# Designing a minibinder against a secreted Nocardia protein

The starting design is a 64-residue minibinder that sets two helices, two strands and nearby loops against a secreted protein from Nocardia.

Target sequence: MRRITVPLWVIGAVLTGWLGPAAPANAESVQTTPLRTLTSGLCVGELAITAHSGSEPGVMGVSMPSVSSSIGVAPFSGACSFELILRWRNLDTGATGEERSDEVVGWIGCDVFDCRAWNISTGRGRVAVEVASNLPHSAGHAEIFVP

Starting design: PLSPEERLVAALEAQGLADLFRELRDAGALPDPYEQRLSPEEFDGENFRVFFDGDRLRAERDDN

Modelled complex:
């Protein structure tokens, strides 16, 4: 009963083909180029994060995948860790922001549980994303449209 | 019978750390000079520092 029915159809237009969940509702999902970073314990971290948009207007979701790699094969008795820094800029509005993790401790936990995720109110527009580290690193980058 | 320092460097080179350090230095993303220290819990029960001497990865016991 809660359906909308428009008899006339609405003709109209149906609002034009505005018929249902338009593609923008799941608009984009993009993976950054890889962050490559030193970590504590002299491990090497390499990971790409995924940004996605379309679940809520003006909001970019960011998740760290379960895959991260350390080039160190048996990290010396300590955990490989670093602080992940996510920076973003809405290229259409000029808004910027920065999110920091408390500490990314080893990649193994991500394989067992969901990785850390953020929901960020960037505003609508094209958003440039940079994933970075508190230790010497080569940052990862992507751009994504946030409807 | 490698010394602890030599074992540490050999392990780090086998893991590609020297290549990453060089890559970061060439990109201007590695401070120069740069060193990282390991605590006793991280390696061999002693304090070590690891750094580049030219293009070579080195490790020294840090007795401080």
């Amino acid at each position: 009963m809660r359906r909308i029915t428009v008899p006339l159809w609405v003709i109209g237009a149906v609002l034009t083909g505005w018929l249902g969940p338009a593609a923008p509702a799941n608009a984009e999902s993009v993976q950054t180029t890889p962050l490559r970073t030193l970590t504590s314990g002299l491990c090497v971290g390499e990971l790409a994060i995924t940004a996605h948009s379309g679940s809520e207007p003006g909001v970019m979701g960011v998740s760290m995948p379960s895959v991260s790699s350390s080039i160190g094969v048996a990290p010396f008795s300590g955990a490989c860790s670093f602080e992940l820094i996510l920076r973003w800029r809405n290229l259409d509005t000029g808004a910027t922001g920065e999110e920091r993790s408390d500490e990314v401790v080893g990649w193994i936990g991500c394989d067992v549980f969901d990785c850390r995720a953020w929901n960020i109110s960037t505003g609508r527009g094209r958003v440039a994303v940079e994933v970075a580290s508190n230790l010497p690193h080569s940052a990862g980058h992507a751009e994504i449209f946030v409807p | 019978p490698l010394s602890p320092e030599e074992r540490l460097v050999a392990a780090l080179e086998a893991q590609g750390l020297a290549d990453l350090f060089r890559e970061l230095r060439d990109a201007g993303a590695l401070p120069d000079p740069y060193e990282q220290r390991l605590s006793p819990e991280e390696f061999d029960g002693e304090n070590f520092r690891v750094f580049f001497d030219g293009d070579r990865l080195r490790a020294e016991r840090d007795d401080n």

The binder's L12, L17, Q36, L38 and V50 gather around target L42, while L20, F21, L24 and Y34 cover target L38. At the edges, E23 forms a salt bridge with target R36, L30 rests on target P136, and L8, A11 and F43 touch target F76. Residues belong to the binder unless marked as the target's.

All structures and binding outcomes here are computed predictions, and none comes from an experiment. Each candidate is compared with the template, the best design so far, and replaces it only when predicted binding is stronger.

## L to S at position 17, E to K at 41, E to Q at 42

What follows from shrinking a helix residue and removing two loop acids?

Result: Predicted binding is stronger, and this candidate becomes the template. L17 packed against target L42 and V44, whereas S17 hydrogen-bonds to the target L42 backbone. Q15 switches its bond there from target V73, and Q36 gains one to target G41. Positions 41 and 42 lose their bonds to target S77, but Q42 reaches target P75 and F76. The added backbone bonds may explain the gain, though no mutation is isolated.

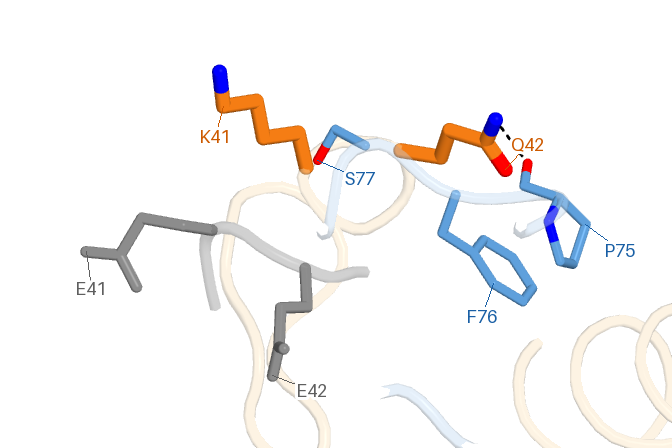
E to Q at 42 and E to K at 41 near target P75, F76 and S77, with old side chains gray (overlaid on the new pose), new ones orange and target residues blue. Dashes in these pictures mark polar contacts in a single prediction; a bond that most other predictions lack is treated as absent in the text.

## Q to R at position 15, L to F at 20, L to N at 24

How do these three helix mutations fare?

Result: The modelled interaction gets much weaker, and no reliable pose emerges. Q15 bonded to target L42, and both leucines covered target L38 and its surroundings. Polar N24 probably suits that nonpolar patch poorly, while R15 and F20 may crowd their sites.

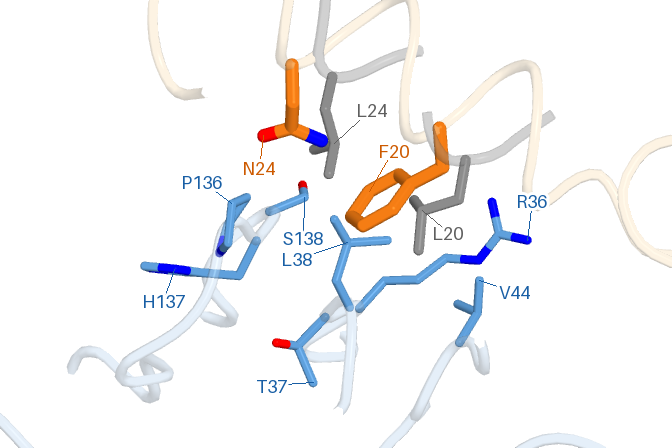
L to F at 20 and L to N at 24, with target R36, L38, V44 and P136.

## A to R at position 10, A to E at 11

What do two charges in the first helix do?

Result: They are predicted to be strongly deleterious. Position 10 stays clear of the target. A11 lay against target F76, but E11 meets target P75, and Q36 loses its bond to target G41. A carboxylate beside nonpolar rings may be costly.

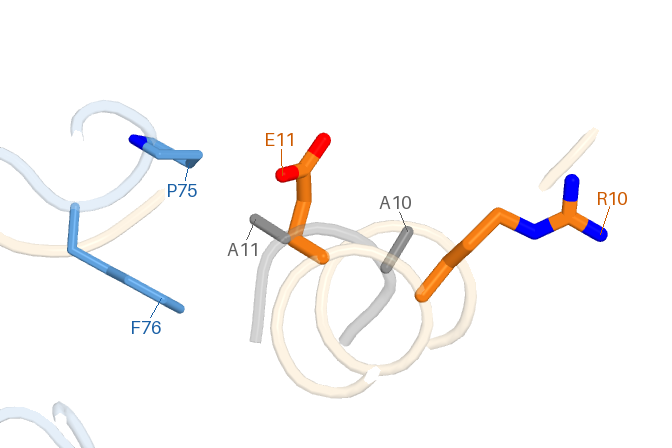
A to E at 11 and A to R at 10, near target P75 and F76.

## R to S at position 7, P to G at 40, Q to D at 42

What happens with smaller residues facing target F76?

Result: Predicted binding is weaker. All three positions leave target F76, which R7 only grazed, and D42 lacks the bond Q42 made to target P75. Q15 and S17 also lose their bonds to target L42, suggesting that the disturbance spreads.

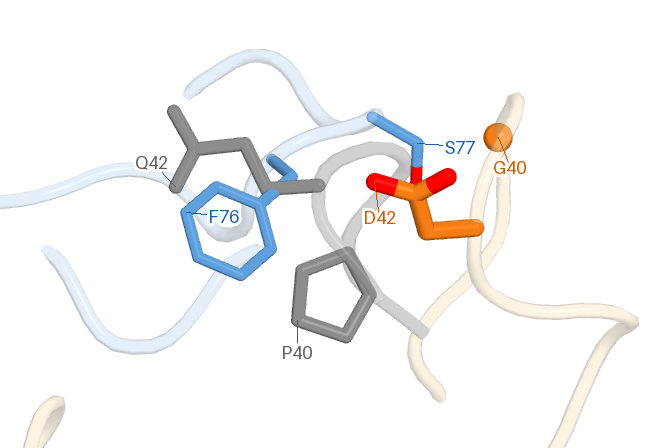
Q to D at 42 and P to G at 40, overlaid beside target F76 and S77.

## Q to N at position 15, L to I at 38

Do these conservative mutations matter?

Result: The pair is predicted to be neutral, so the template stays. N15 touches target P75 instead of bonding to target L42. In the first strand, I38 keeps leucine's contacts with target G41 and L42 and adds target F76, perhaps offsetting that loss.

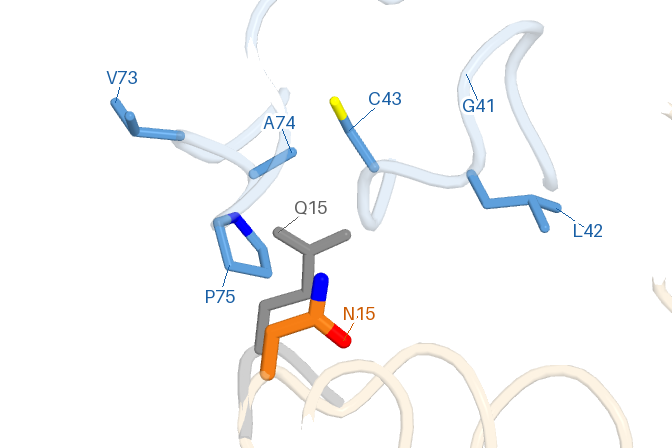
Q to N at 15, with target L42, V73 and P75.

## L to N at position 38, V to Y at 50

How does the target respond to these strand mutations?

Result: Predicted binding is far weaker, without a dependable pose. Both original side chains pressed against target L42. Asparagine offers less nonpolar surface and tyrosine needs more room, so either could spoil the fit.

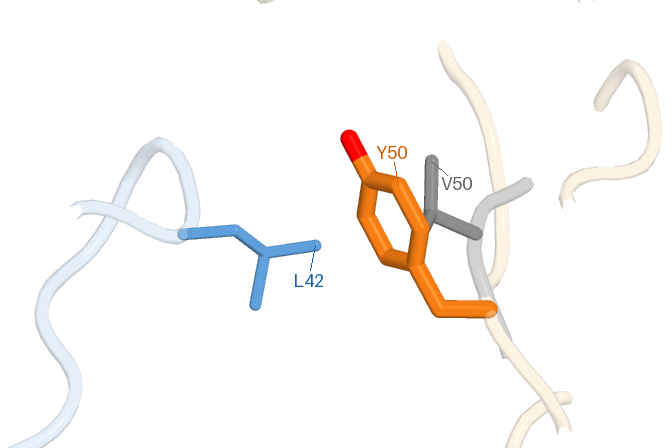
V to Y at 50, overlaid on the template's pose beside target L42.

## Q to N at position 15, F to R at 51

What comes of a shorter helix amide and a charge in the second strand?

Result: The combination is predicted to be beneficial and is carried forward. Here N15 keeps glutamine's bond to the target L42 backbone, and neither residue at 51 holds a contact. L8 and P40 leave target F76, and Q42 loses its bond to target P75. The contacts do not account for the gain.

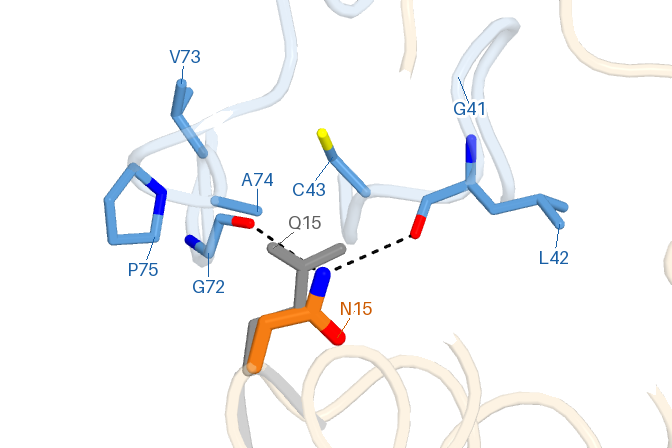
Q to N at 15, with target G41, L42 and C43.

## A to Q at position 11, Y to E at 34

What is the effect of a helix amide and a strand acid?

Result: The modelled interaction weakens sharply, leaving the pose uncertain. A11 touched target F76, and Y34 spanned target L38 and P136. Replacing that ring with a charge plausibly uncovers the nonpolar patch, though Q11 may contribute.

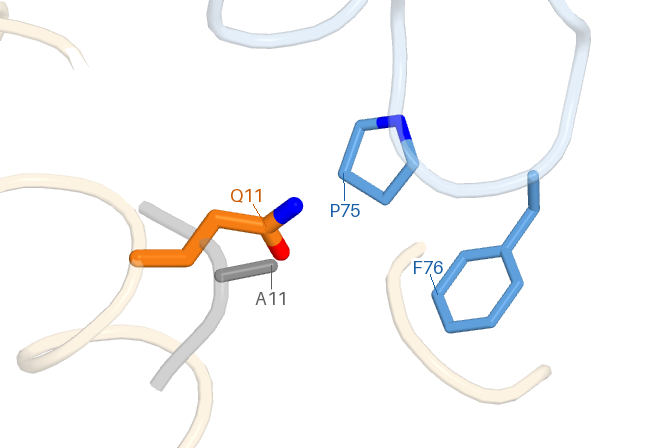
A to Q at 11, near target P75 and F76.

## L to F at position 24, L to K at 30

How do a ring and a charge compare with these leucines?

Result: Predicted binding is much weaker, and the binder has no settled placement. Both leucines contacted target P136, with L24 also meeting target L38 and H137. Phenylalanine may be too bulky here, or lysine too polar.

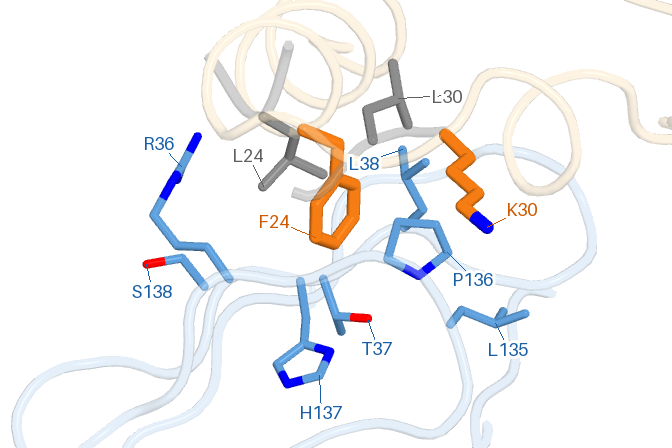
L to F at 24 and L to K at 30, overlaid on the template's pose near target L38, P136 and H137.

## F to M at position 21, D to A at 32

What do a flexible helix residue and one fewer loop acid bring?

Result: The modelled interaction gets stronger, making this the template. F21 touched only target L38, but M21 reaches target L42 too, perhaps because its chain can bend to fit both. Position 32 has no lasting contact before or after, although an indirect effect remains possible.

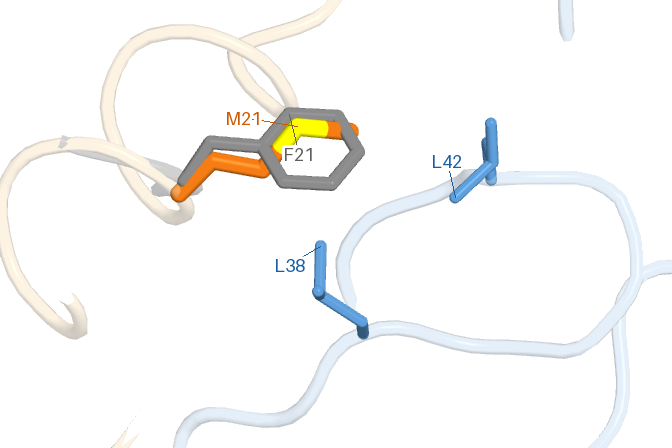
F to M at 21, with target L38 and L42.

## S to V at position 17, K to E at 41

How do a nonpolar helix residue and a reversed loop charge fare?

Result: Predicted binding is about the same, and the template stands. V17 trades serine's bond to target L42 for packing against target C43, and M21 loses target L42. Where K41 only brushed the target, E41 bonds through its backbone to target S77, possibly compensating.

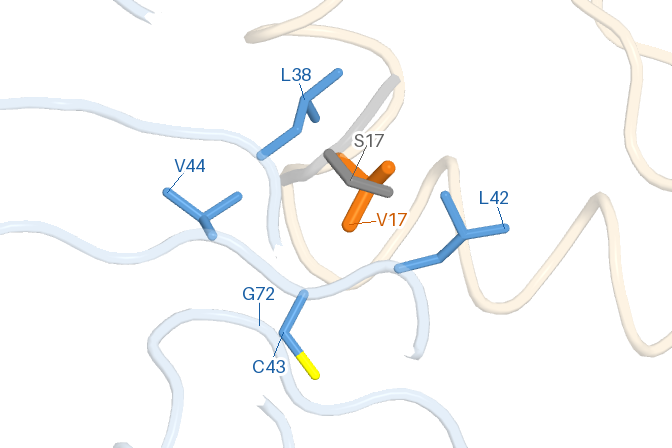
S to V at 17, with target L42, C43 and V44.

## A to I at position 29, F to M at 43, D to M at 44

What happens with these three nonpolar loop replacements?

Result: They are predicted to be highly deleterious, with no trustworthy pose. A29 only grazed target P136 and H137, and the others had no stable contact, so lost contacts explain little. Crowding at 29 or altered loop shape could be responsible.

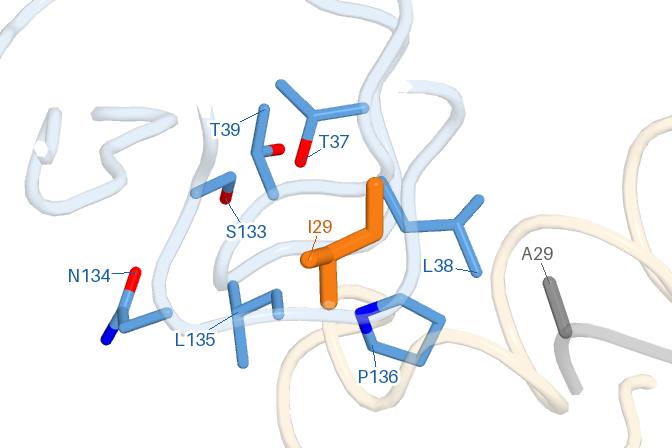
A to I at 29, overlaid on the template's pose near target T39, L135 and P136.

## A to M at position 29, Q to F at 36

What follows from larger side chains in a loop and the first strand?

Result: The modelled interaction gets weaker. M29, like alanine, just skims target P136 and H137. Q36 bonded to the backbone of target T39 and G41 and touched target L42, while F36 does neither. The binder shifts, and S17, M21 and L38 lose target L42, suggesting that the amide anchors the pose.

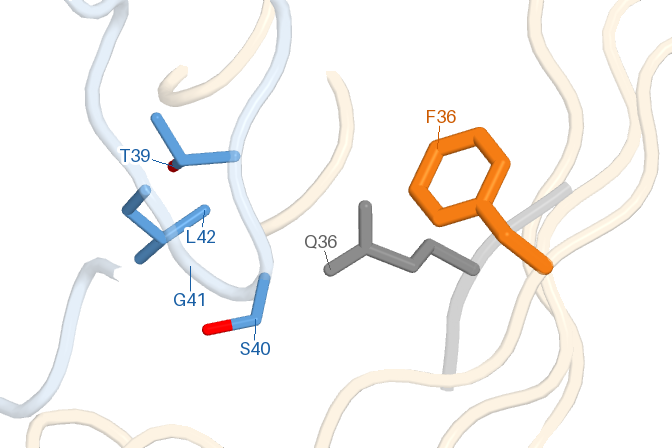
Q to F at 36, with target T39, G41 and L42.

## L to Y at position 20, Y to F at 34, L to D at 38

How do these helix and strand mutations combine?

Result: Predicted binding drops steeply, and no convincing pose remains. L20 and Y34 covered target L38, and the binder's L38 lay on target G41 and L42. F34 keeps a ring, so the charge of D38 or the bulk of Y20 seems the likelier cause.

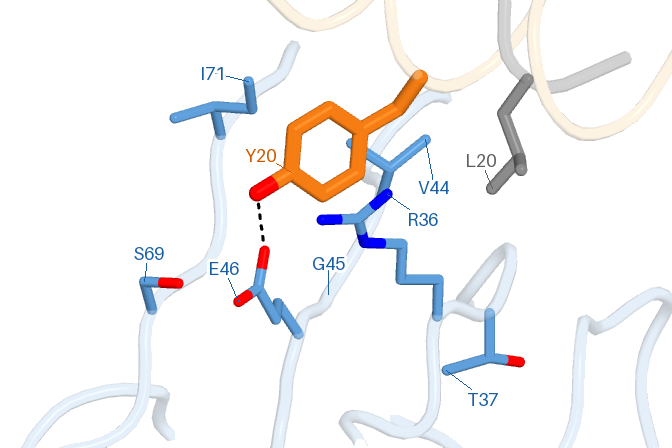
L to Y at 20, with target R36, T37 and V44.

## L to T at position 12, L to N at 30, Q to H at 42

What do two polar replacements and a histidine do?

Result: This set is predicted to be severely deleterious, and its pose is unresolved. L12 covered target L42, L30 covered target P136, and Q42 by now bonded to target S40. Reduced nonpolar cover is a plausible cause, though H42 may also matter.

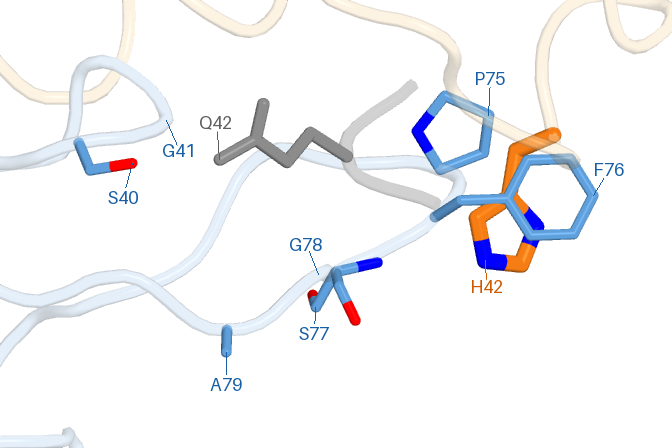
Q to H at 42, overlaid on the template's pose near target S40, G41 and F76.

## P to L at position 31, Q to E at 36, F to R at 43

How does a strand acid fare alongside two loop mutations?

Result: The modelled interaction becomes far weaker, with no clear binding arrangement. P31 scarcely touched target P136, and F43 made no regular contact. Unlike Q36, which bonded to target T39 and G41, glutamate cannot donate side-chain hydrogen bonds to backbone carbonyls, which may explain part of the loss.

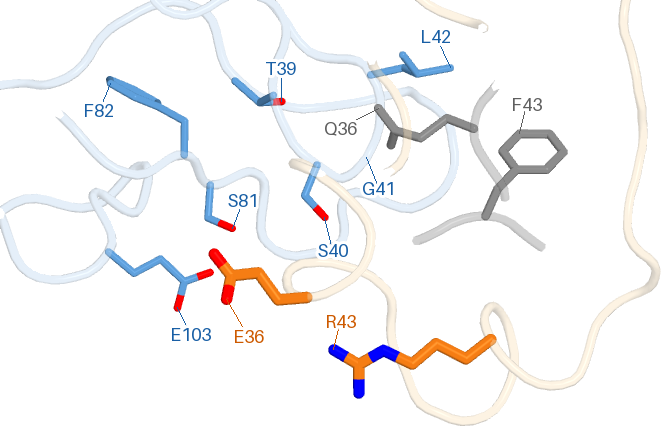
Q to E at 36 and F to R at 43, overlaid on the template's pose with target T39, G41 and L42.

## A to V at position 11, S to V at 17, L to E at 20

What comes of two valines and an acid in the helices?

Result: Predicted binding is weaker. V11 gains contact with target P75 and F76, but S17's bond to target L42 disappears, as does N15's. E20 forms a salt bridge with target R36 yet gives up leucine's packing on target T37 and L38. Since V17 appeared in a neutral candidate, that lost packing may matter more.

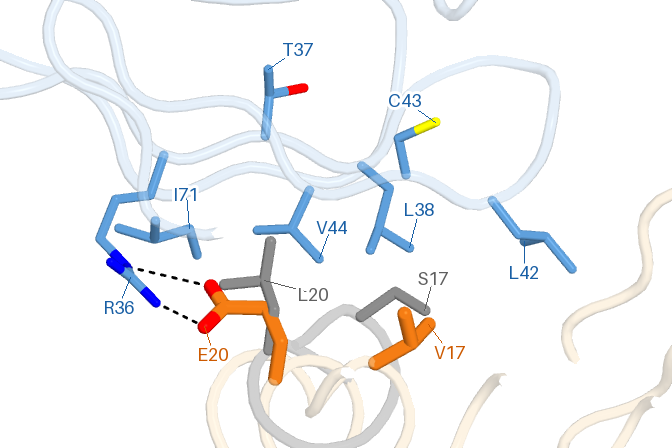
L to E at 20 and S to V at 17, with target R36, L38, L42 and V44.

## N to H at position 15, S to A at 17, Q to M at 36

What happens when these three polar residues change together?

Result: The mutations are predicted to be deleterious. All three original hydrogen bonders lose their hold on the backbone of target T39, G41 or L42. H15 touches target I71, A17 makes only glancing contacts, and M36 rests on target S40 and L42. Packing apparently cannot replace the whole network.

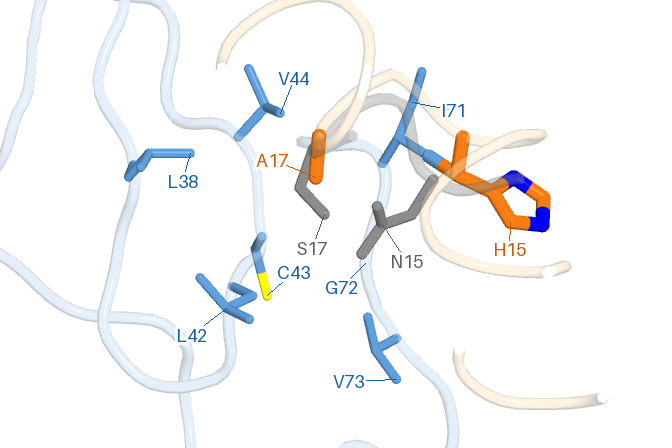
N to H at 15 and S to A at 17, with target L42, V44 and I71.

## The final design and what this target wants

The best design carries N15, S17, M21, A32, K41, Q42 and R51, and its predicted binding is far stronger than at the start.

Final design: PLSPEERLVAALEANGSADLMRELRDAGALPAPYEQRLSPKQFDGENFRVRFDGDRLRAERDDN

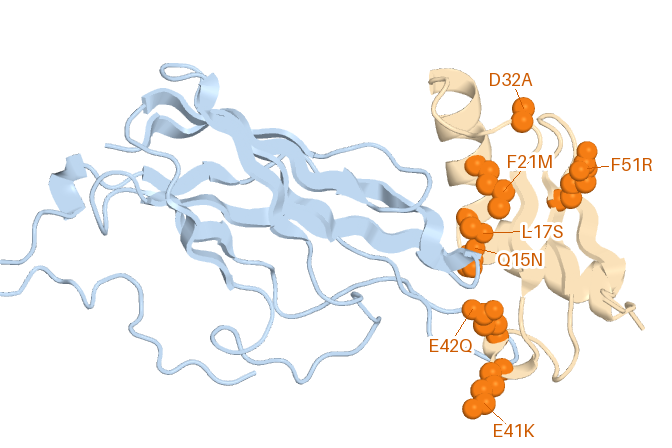
The final complex, with the target pale blue, the binder pale orange and mutated side chains as orange spheres.

The predictions favor nonpolar cover over target L38, L42 and P136: leucine at 12, 20, 24 and 30, leucine or isoleucine at 38, methionine at 21, tyrosine at 34 and valine at 50. They also favor uncharged hydrogen bonders facing the target backbone, especially Q36, supported by N15 and the more replaceable S17. At the rim, E23 pairs with target R36 and Q42 with target S40.

Because mutations always come in groups, individual preferences remain inferences. The predictions argue against charged or small polar residues within the nonpolar patch, aromatic rings at 20, 24 or 50, and giving up the amide at 36.